Biochemist: The target is a winged helix-turn-helix domain-containing protein from Methylicorpusculum sp., possibly just one domain of it. The binder is a nanobody, numbered sequentially.

Target: MILFPPEFGLLEVLMLQVGRVVSKDKIAQCLSTDQKELGDNAIEVYIHRLRKRIKPYDANIRAVRGLRYMLESVAGG

Starting binder: DVQLQASGGGSVQAGGSLRLSCVASQNISSNYVLGWYRQVPGSQRERVALIHLKIPVYAGSVEGRFTISRDNAKNSIYLQMNNLKPEDSAVYYCRAASDRTYWGQGTQVTVSS

The two are predicted to dock like this:
């Protein structure tokens, strides 16, 4: 699948932490944004788009307590 | 520690193809995020392609031209590069990452018009 810098970097961060929760703040830091208030809404939009794009690969991005995310394999390991 | 050896670079005419290979010294299991990056002198290293959880991801600049793959039996990562353009000329580095990040030494790709 083809991704552009914001979404590519976001998915890379989640891939490096597969099976572990990653906070919105950590995601914002890894995407090189200094403005967290903009990053929160943008991150949720990118997560929504990525969920749709990765579904054909038997993968999901789970929301944990609204402020954290985890990339996981749906088919199990 | 994982050591990565990249190869398969060379000189080709625009529109040509190359296949890059990267061999790991140890089993690069599904726990590693595998990828290819490229760098031209004076610029930062840029992402070209990644693969993890059977999800291949590509930069927009290589859309439909490059294919990342892995062969677990050979402990290898590949980048099939088709319809090469002069702007694809760079040193290509493979990477394997988990808690630690390991880089190959790079292989030069030169595409002439």
């Amino acid at each position: 699948m083809i991704l552009f810098p914001p979404e590519f970097g976001l998915l890379e961060v989640l891939m490096l932490q597969v099976g572990r929760v990653v906070s919105k703040d950590k995601i914002a830091q890894c995407l090189s944004t200094d403005q967290k208030e903009l990053g929160d809404n943008a991150i949720e939009v990118y997560i929504h788009r990525l969920r749709k794009r990765i579904k054909p690969y038997d993968a999901n991005i789970r929301a944990v307590r609204g402020l954290r995310y985890m990339l996981e394999s749906v088919a199990g390991g | 520690d994982v050591q990565l050896q990249a190869s398969g670079g060379g000189s080709v005419q625009a529109g040509g193809s190359l296949r890059l290979s990267c061999v790991a010294s140890q089993n690069i299991s599904s726990n590693y995020v595998l990828g290819w990056y490229r760098q031209v002198p004076g610029s930062q290293r840029e992402r070209v392609a990644l693969i993890h959880l059977k999800i291949p991801v590509y930069a927009g600049s290589v859309e439909g031209r490059f294919t990342i793959s892995r062969d677990n039996a050979k402990n290898s990562i590949y980048l099939q590069m088709n319809n090469l353009k002069p702007e694809d000329s760079a040193v290509y580095y493979c990477r394997a990452a988990s808690d630690r990040t390991y880089w190959g030494q790079g292989t030069q790709v030169t595409v002439s018009s």

What is the site like?

Structural biologist: The target offers a largely greasy helical face, with F8, M15 and L16 around the acidic E12, and an exposed strand edge at M1 to L3. The nanobody's CDR2, roughly positions 50 to 59, makes much of the contact. Every structure and binding change here is computed, not measured. Each mutant is compared with the template, the best design so far.

Biochemist: Binder H52 touches target M15 and V18, and L53 touches target V18 and L71. True or false: H52->L + L53->R outperforms the start.

Structural biologist: True, in the prediction, and it becomes the template. L52 keeps those greasy partners, which plausibly suit leucine better. R53 hydrogen-bonds to the target's S73 backbone and reaches A75. Either edit could be responsible.

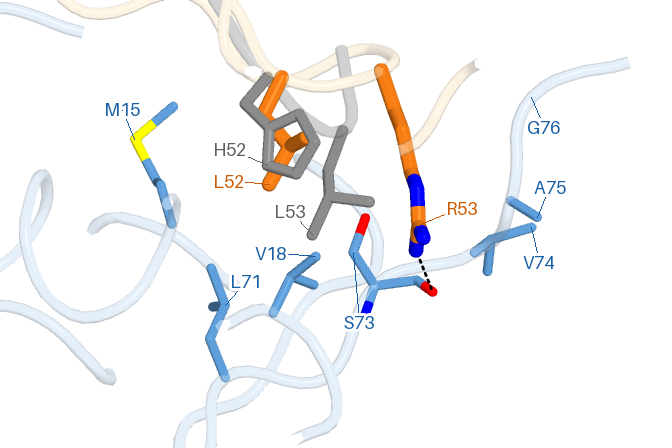
H52->L + L53->R by target M15, V18 and S73, with old side chains gray, new ones orange and target residues blue. Each close-up shows one of several predicted models, with close polar atoms joined by dashes; the description keeps to bonds found in a majority of the models.

Biochemist: Now L52->Y + K54->G, where K54 grazes target Y57. Does binding go down?

Structural biologist: Yes, predicted binding falls sharply. Y52 trades target V18 for V74, G54 makes no steady contact, and R53 loses its hold. The ring may displace the loop, or glycine loosen it.

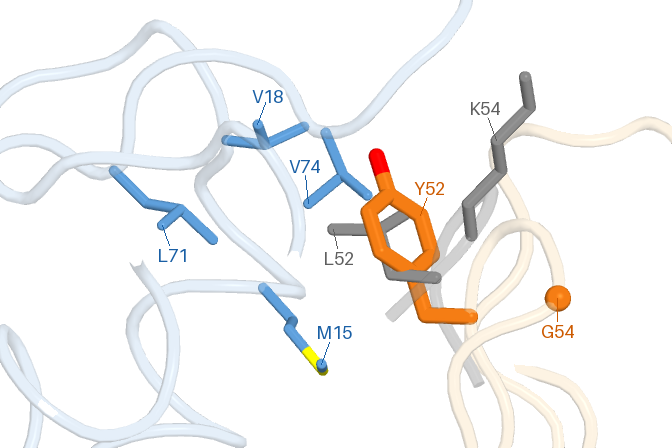
L52->Y + K54->G near target M15, V18 and V74.

Biochemist: Y58 pairs backbones with target M1 and L3 and rests on I2; S98, in CDR3, skims target L16. Does L52->V + R53->Y + Y58->D + S98->A enhance affinity?

Structural biologist: No, predicted affinity is greatly diminished. D58 keeps the pairing but leaves target I2, V52 misses target V18, and Y53 lacks arginine's hydrogen bond. These losses probably add up.

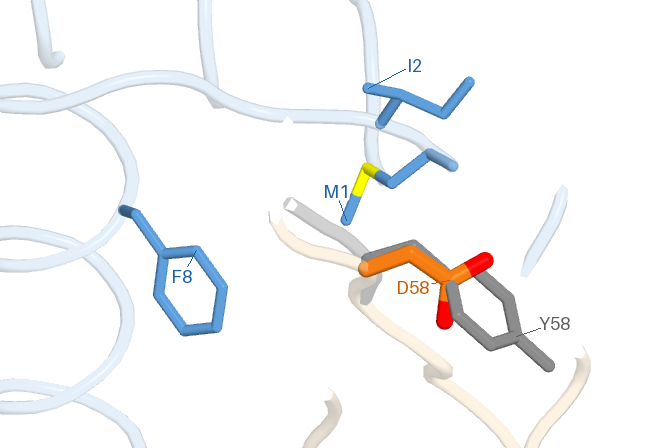
Y58->D beside target M1 and I2.

Biochemist: V57 nestles against target M1, L3 and F8. Would V57->Y + Y58->S destabilise the complex?

Structural biologist: Yes, probably severely. No reliable binding arrangement emerges, so I can only suspect that tyrosine overfills valine's space.

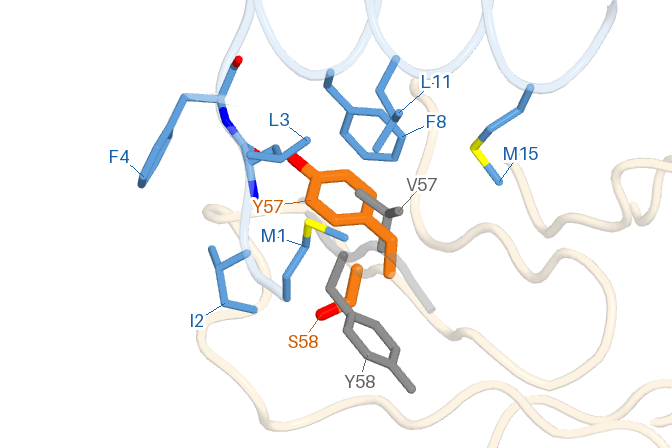
V57->Y + Y58->S overlaid on the template's pose, near target M1, L3 and F8.

Biochemist: A59 touches target F8, and R95 forms a salt bridge with target E12. Any benefit from R53->L + A59->T + R95->S + S98->T?

Structural biologist: None, it's a predicted liability. K54 gains a salt bridge to target D58, but both arginines' polar contacts vanish, which may cost more.

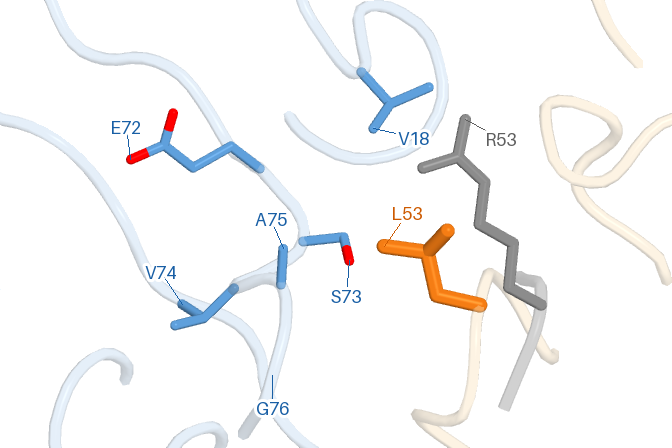
R53->L beside target S73 and A75.

Biochemist: L50 lies on target F8 and E12, while I51 brushes target M15. Does L50->Y + I51->F hold on as well?

Structural biologist: No, it is expected to hold far less well, and its placement is uncertain. Two added rings may crowd the helix face.

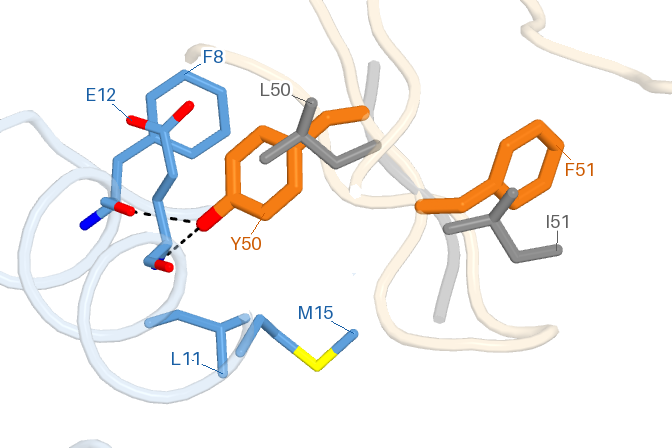
L50->Y + I51->F near target F8, E12 and M15.

Biochemist: Back to the pair facing target V18 and S73. True or false: L52->W + R53->S beats the template.

Structural biologist: False, it is predicted to underperform. W52 spreads onto target L71, E72 and S73, but S53 loses the hydrogen bond and V33 leaves target L16. Broader contact apparently doesn't compensate.

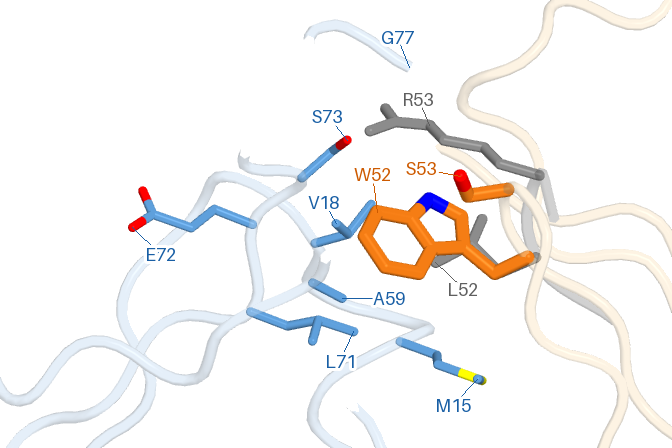
L52->W + R53->S among target M15, V18, L71 and S73.

Biochemist: Y58->K + A59->G changes residues touching target I2 and F8. Does binding drop?

Structural biologist: No, predicted binding stays about level, and the template stands. K58 keeps the backbone pairing and the I2 contact, while G59 only grazes the target. The tyrosine ring seems dispensable.

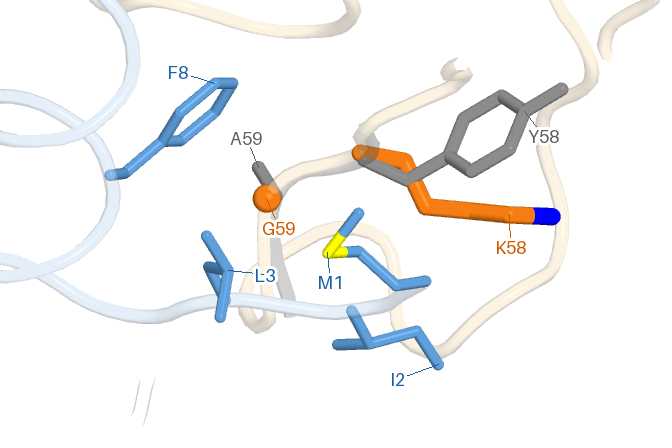
Y58->K + A59->G by target I2 and F8.

Biochemist: P56 bonds to the target's M1 backbone and leans on its Y57. Does L52->H + P56->M raise affinity?

Structural biologist: No, computed affinity is much lower. M56 keeps the bond, but target Y57, V18, S73 and A75 slip from positions 56, 52 and 53. Histidine may seat this loop poorly.

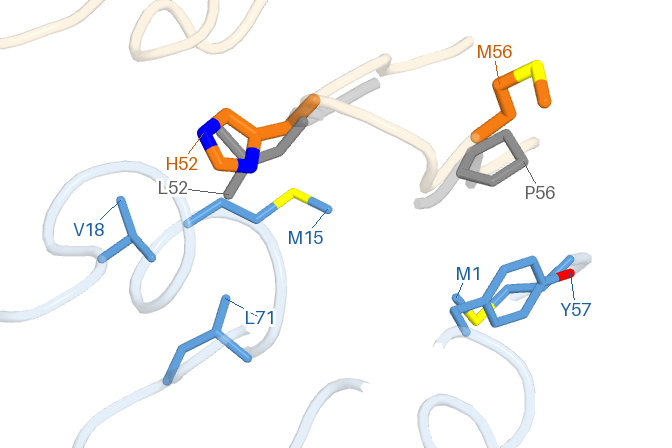
L52->H + P56->M near target M1, M15, V18 and Y57.

Biochemist: L50 and R95 both meet target E12. Would L50->M + R95->G weaken the complex?

Structural biologist: Yes, markedly, by prediction, with no trustworthy arrangement. Glycine cannot replace the salt bridge, though methionine may share the blame.

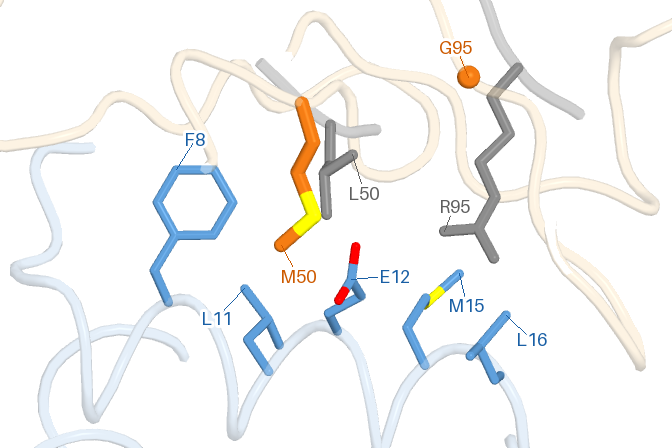
L50->M + R95->G around target F8 and E12.

Biochemist: S30, in CDR1, skims target A75 and G76. Any gain from S30->G + L52->V + R53->L + P56->A?

Structural biologist: None, a heavy loss is predicted. The binder finds no convincing position, so contacts can't explain it.

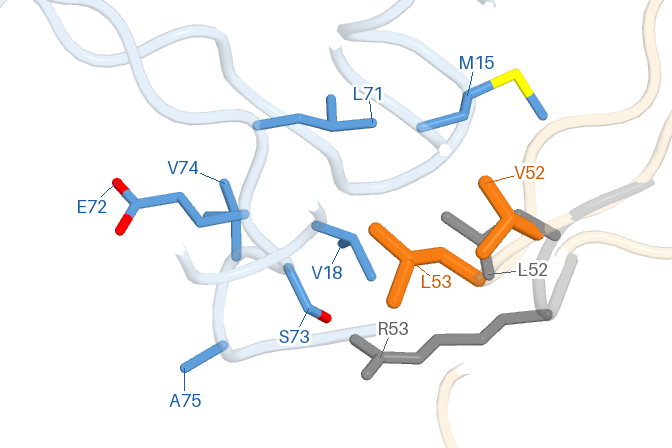
L52->V + R53->L near target V18 and S73.

Biochemist: A97 lightly touches target L16. Does L52->A + R53->G + P56->A + A97->G grip as well?

Structural biologist: No, the modelled grip is weaker. A52 reaches only target M15, and G53 has no steady partner. A new hydrogen bond from D99 to target Q17 apparently can't offset that.

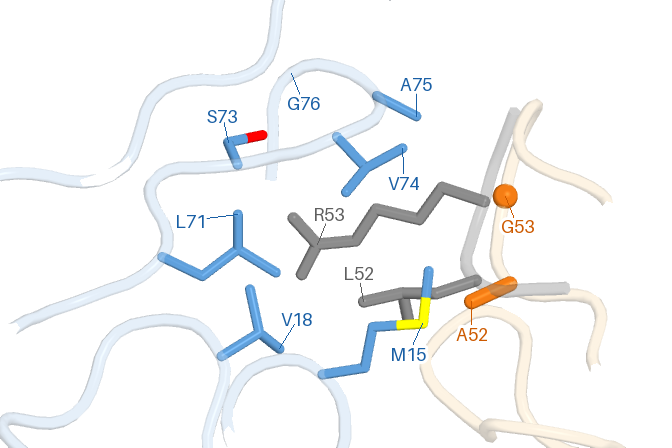
L52->A + R53->G by target M15, V18 and S73.

Biochemist: V33 sits on target M15 and L16. True or false: S30->D + V33->D + L52->A + R53->L does better.

Structural biologist: False, it is predicted to do far worse, without a dependable fit. Aspartate against greasy residues, near the target's acidic E12, is one suspect.

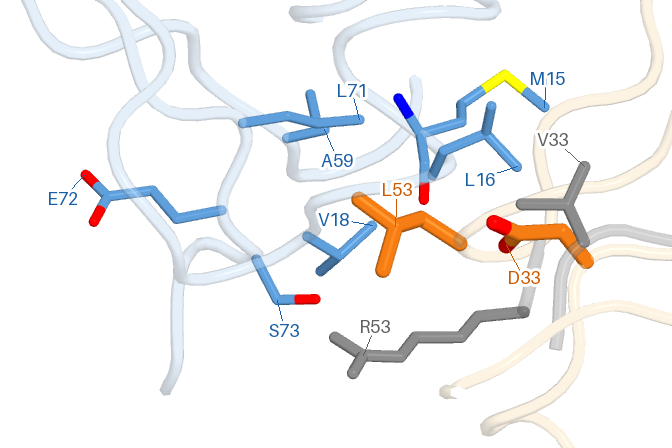
V33->D + R53->L near target M15, L16 and S73.

Biochemist: L50->Q + Y58->S + A59->S + A97->P alters contacts with target F8, E12, I2 and L16. Does binding fall?

Structural biologist: Yes, steeply in the prediction. Q50 hydrogen-bonds to target E12, but the salt bridges from R95 to E12 and from D99 to target R20 disappear. Proline may distort CDR3, or glutamine compete for E12.

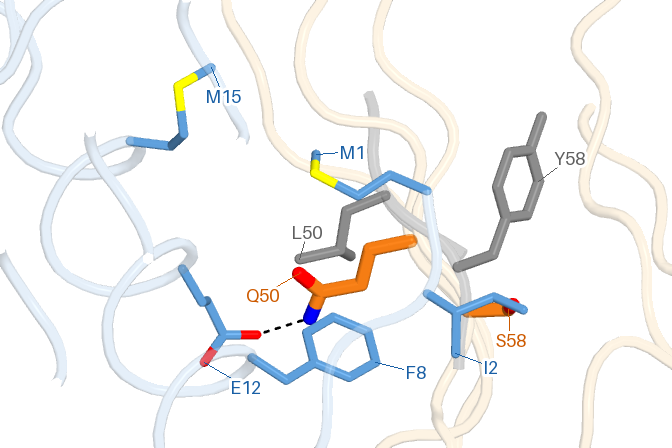
L50->Q + Y58->S beside target I2, F8 and E12.

Biochemist: D99 pairs with target R20 in the template. Does V33->T + L50->A + A59->L + D99->V improve affinity?

Structural biologist: No, expected affinity drops greatly. V99 cannot make that bridge, T33 and A50 cover less helix, and L59 moves from target F8 to P5. The binder seems to shift.

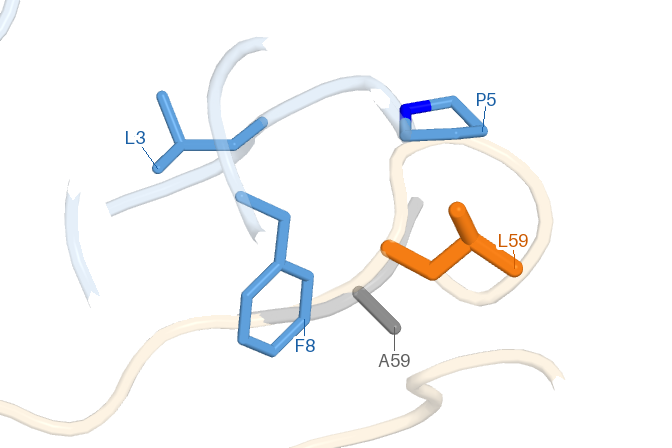
A59->L near target P5 and F8.

Biochemist: L52->F + R53->F + V57->K + A59->F replaces contacts with target V18, S73 and F8. Is that destabilising?

Structural biologist: Yes, likely very much so, and no credible complex emerges. Three rings and a charge may be too much for these close quarters.

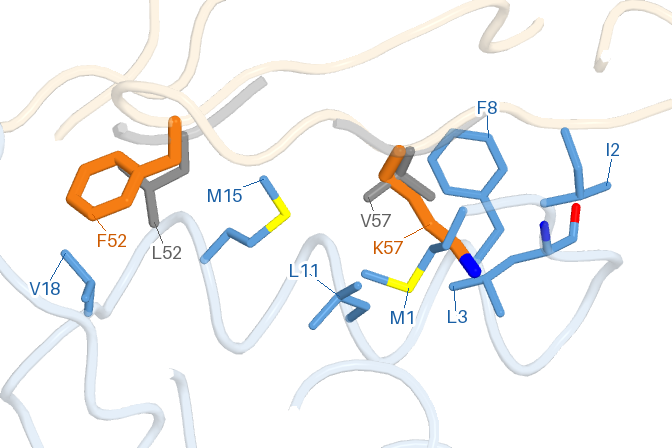
L52->F + V57->K overlaid on the template's pose, near target L3, F8 and M15.

Biochemist: S30->E + P56->I + V57->A changes residues by target G76, M1 and F8. Any benefit?

Structural biologist: Yes, a predicted benefit, making this the template. E30 hydrogen-bonds to the target's G76 backbone, I56 keeps the M1 bond, and A57 still touches F8. L50 gains target M15, and K54 bridges to target D58. Perhaps the loop settles closer, but no edit is isolated.

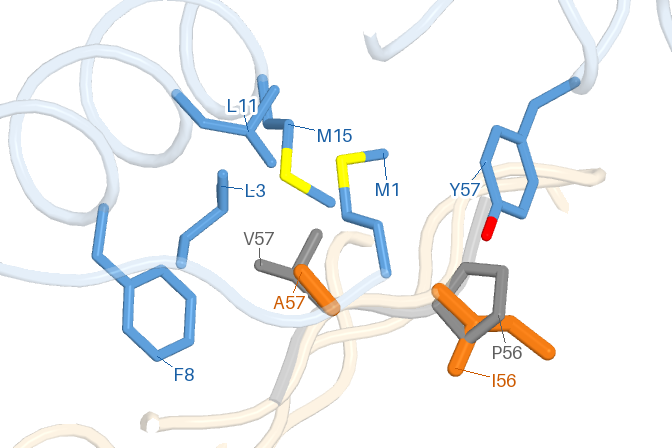
P56->I + V57->A by target M1, L3 and F8.

Biochemist: L50 and L52 now share target M15, while R95 and D99 keep their bridges. Does L50->W + L52->W + R95->V + D99->K hold on as well?

Structural biologist: No, far less well by prediction, with no settled placement. Removing both bridges while adding bulk probably spoils charge and shape together.

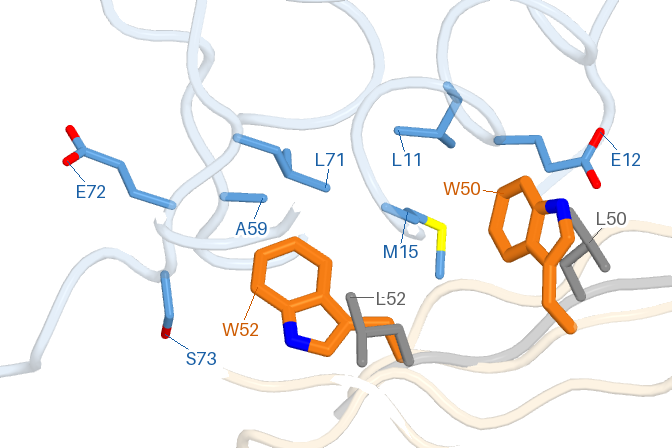
L50->W + L52->W near target E12, M15 and L71.

Biochemist: V33 touches target M15 and L16, Y58 the strand edge, S98 just L16, and R100 nothing steadily. True or false: V33->M + Y58->G + S98->Q + R100->E outperforms the template.

Structural biologist: True, it is predicted to, and takes over as template. M33 spans target E12, M15 and L16, and G58 keeps both backbone bonds without a side chain. Q98 and E100 add no evident contact. Methionine's reach may help, though the edits come together.

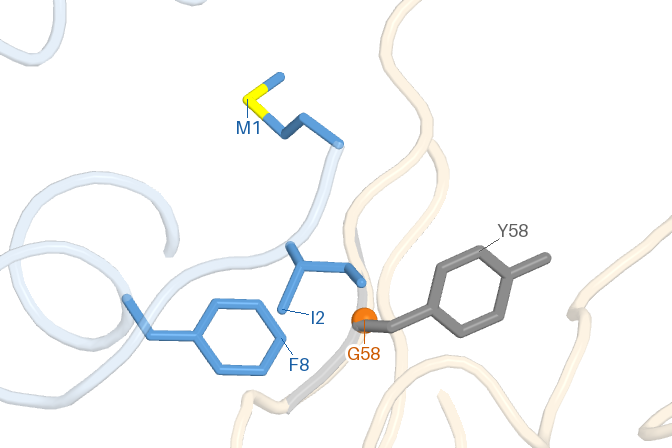
Y58->G beside target M1 and I2.

Biochemist: Which design is best overall?

Structural biologist: That one, predicted to bind far better than the start, with a confidently modelled interface. It carries S30->E + V33->M + H52->L + L53->R + P56->I + V57->A + Y58->G + S98->Q + R100->E.

Final binder: DVQLQASGGGSVQAGGSLRLSCVASQNISENYMLGWYRQVPGSQRERVALILRKIIAGAGSVEGRFTISRDNAKNSIYLQMNNLKPEDSAVYYCRAAQDETYWGQGTQVTVSS

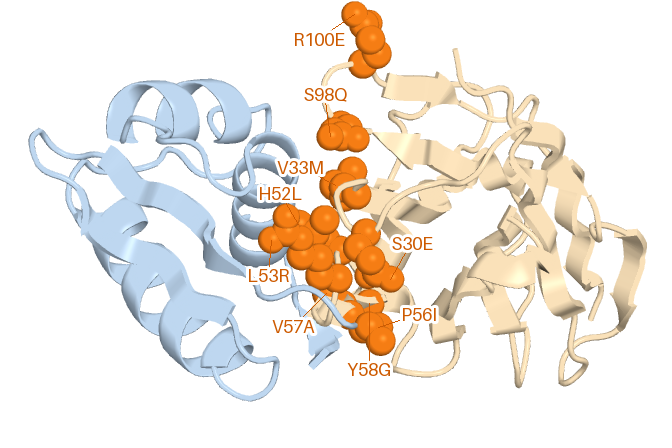
The final complex, with the target pale blue, the binder pale orange and changed side chains as orange spheres.

Biochemist: So what does this target want?

Structural biologist: The predictions favor flexible hydrophobic side chains on its helix: binder M33, L50, L52 and I55 around target M15, with small residues at 57 and 59 against target F8. Binder 56 and 58 pair with the strand edge through their backbones, leaving some freedom of side chain.

They also favor keeping the polar partners: binder Y37, R47 and R95 for target E12, D99 for target R20, K54 for target D58, and R53 for the target's S73 backbone. Avoid rings at binder 50, 52 or 57, aspartate at 33, and losing R53 or R95. Since every mutant combines edits, these are patterns rather than proven single-residue effects.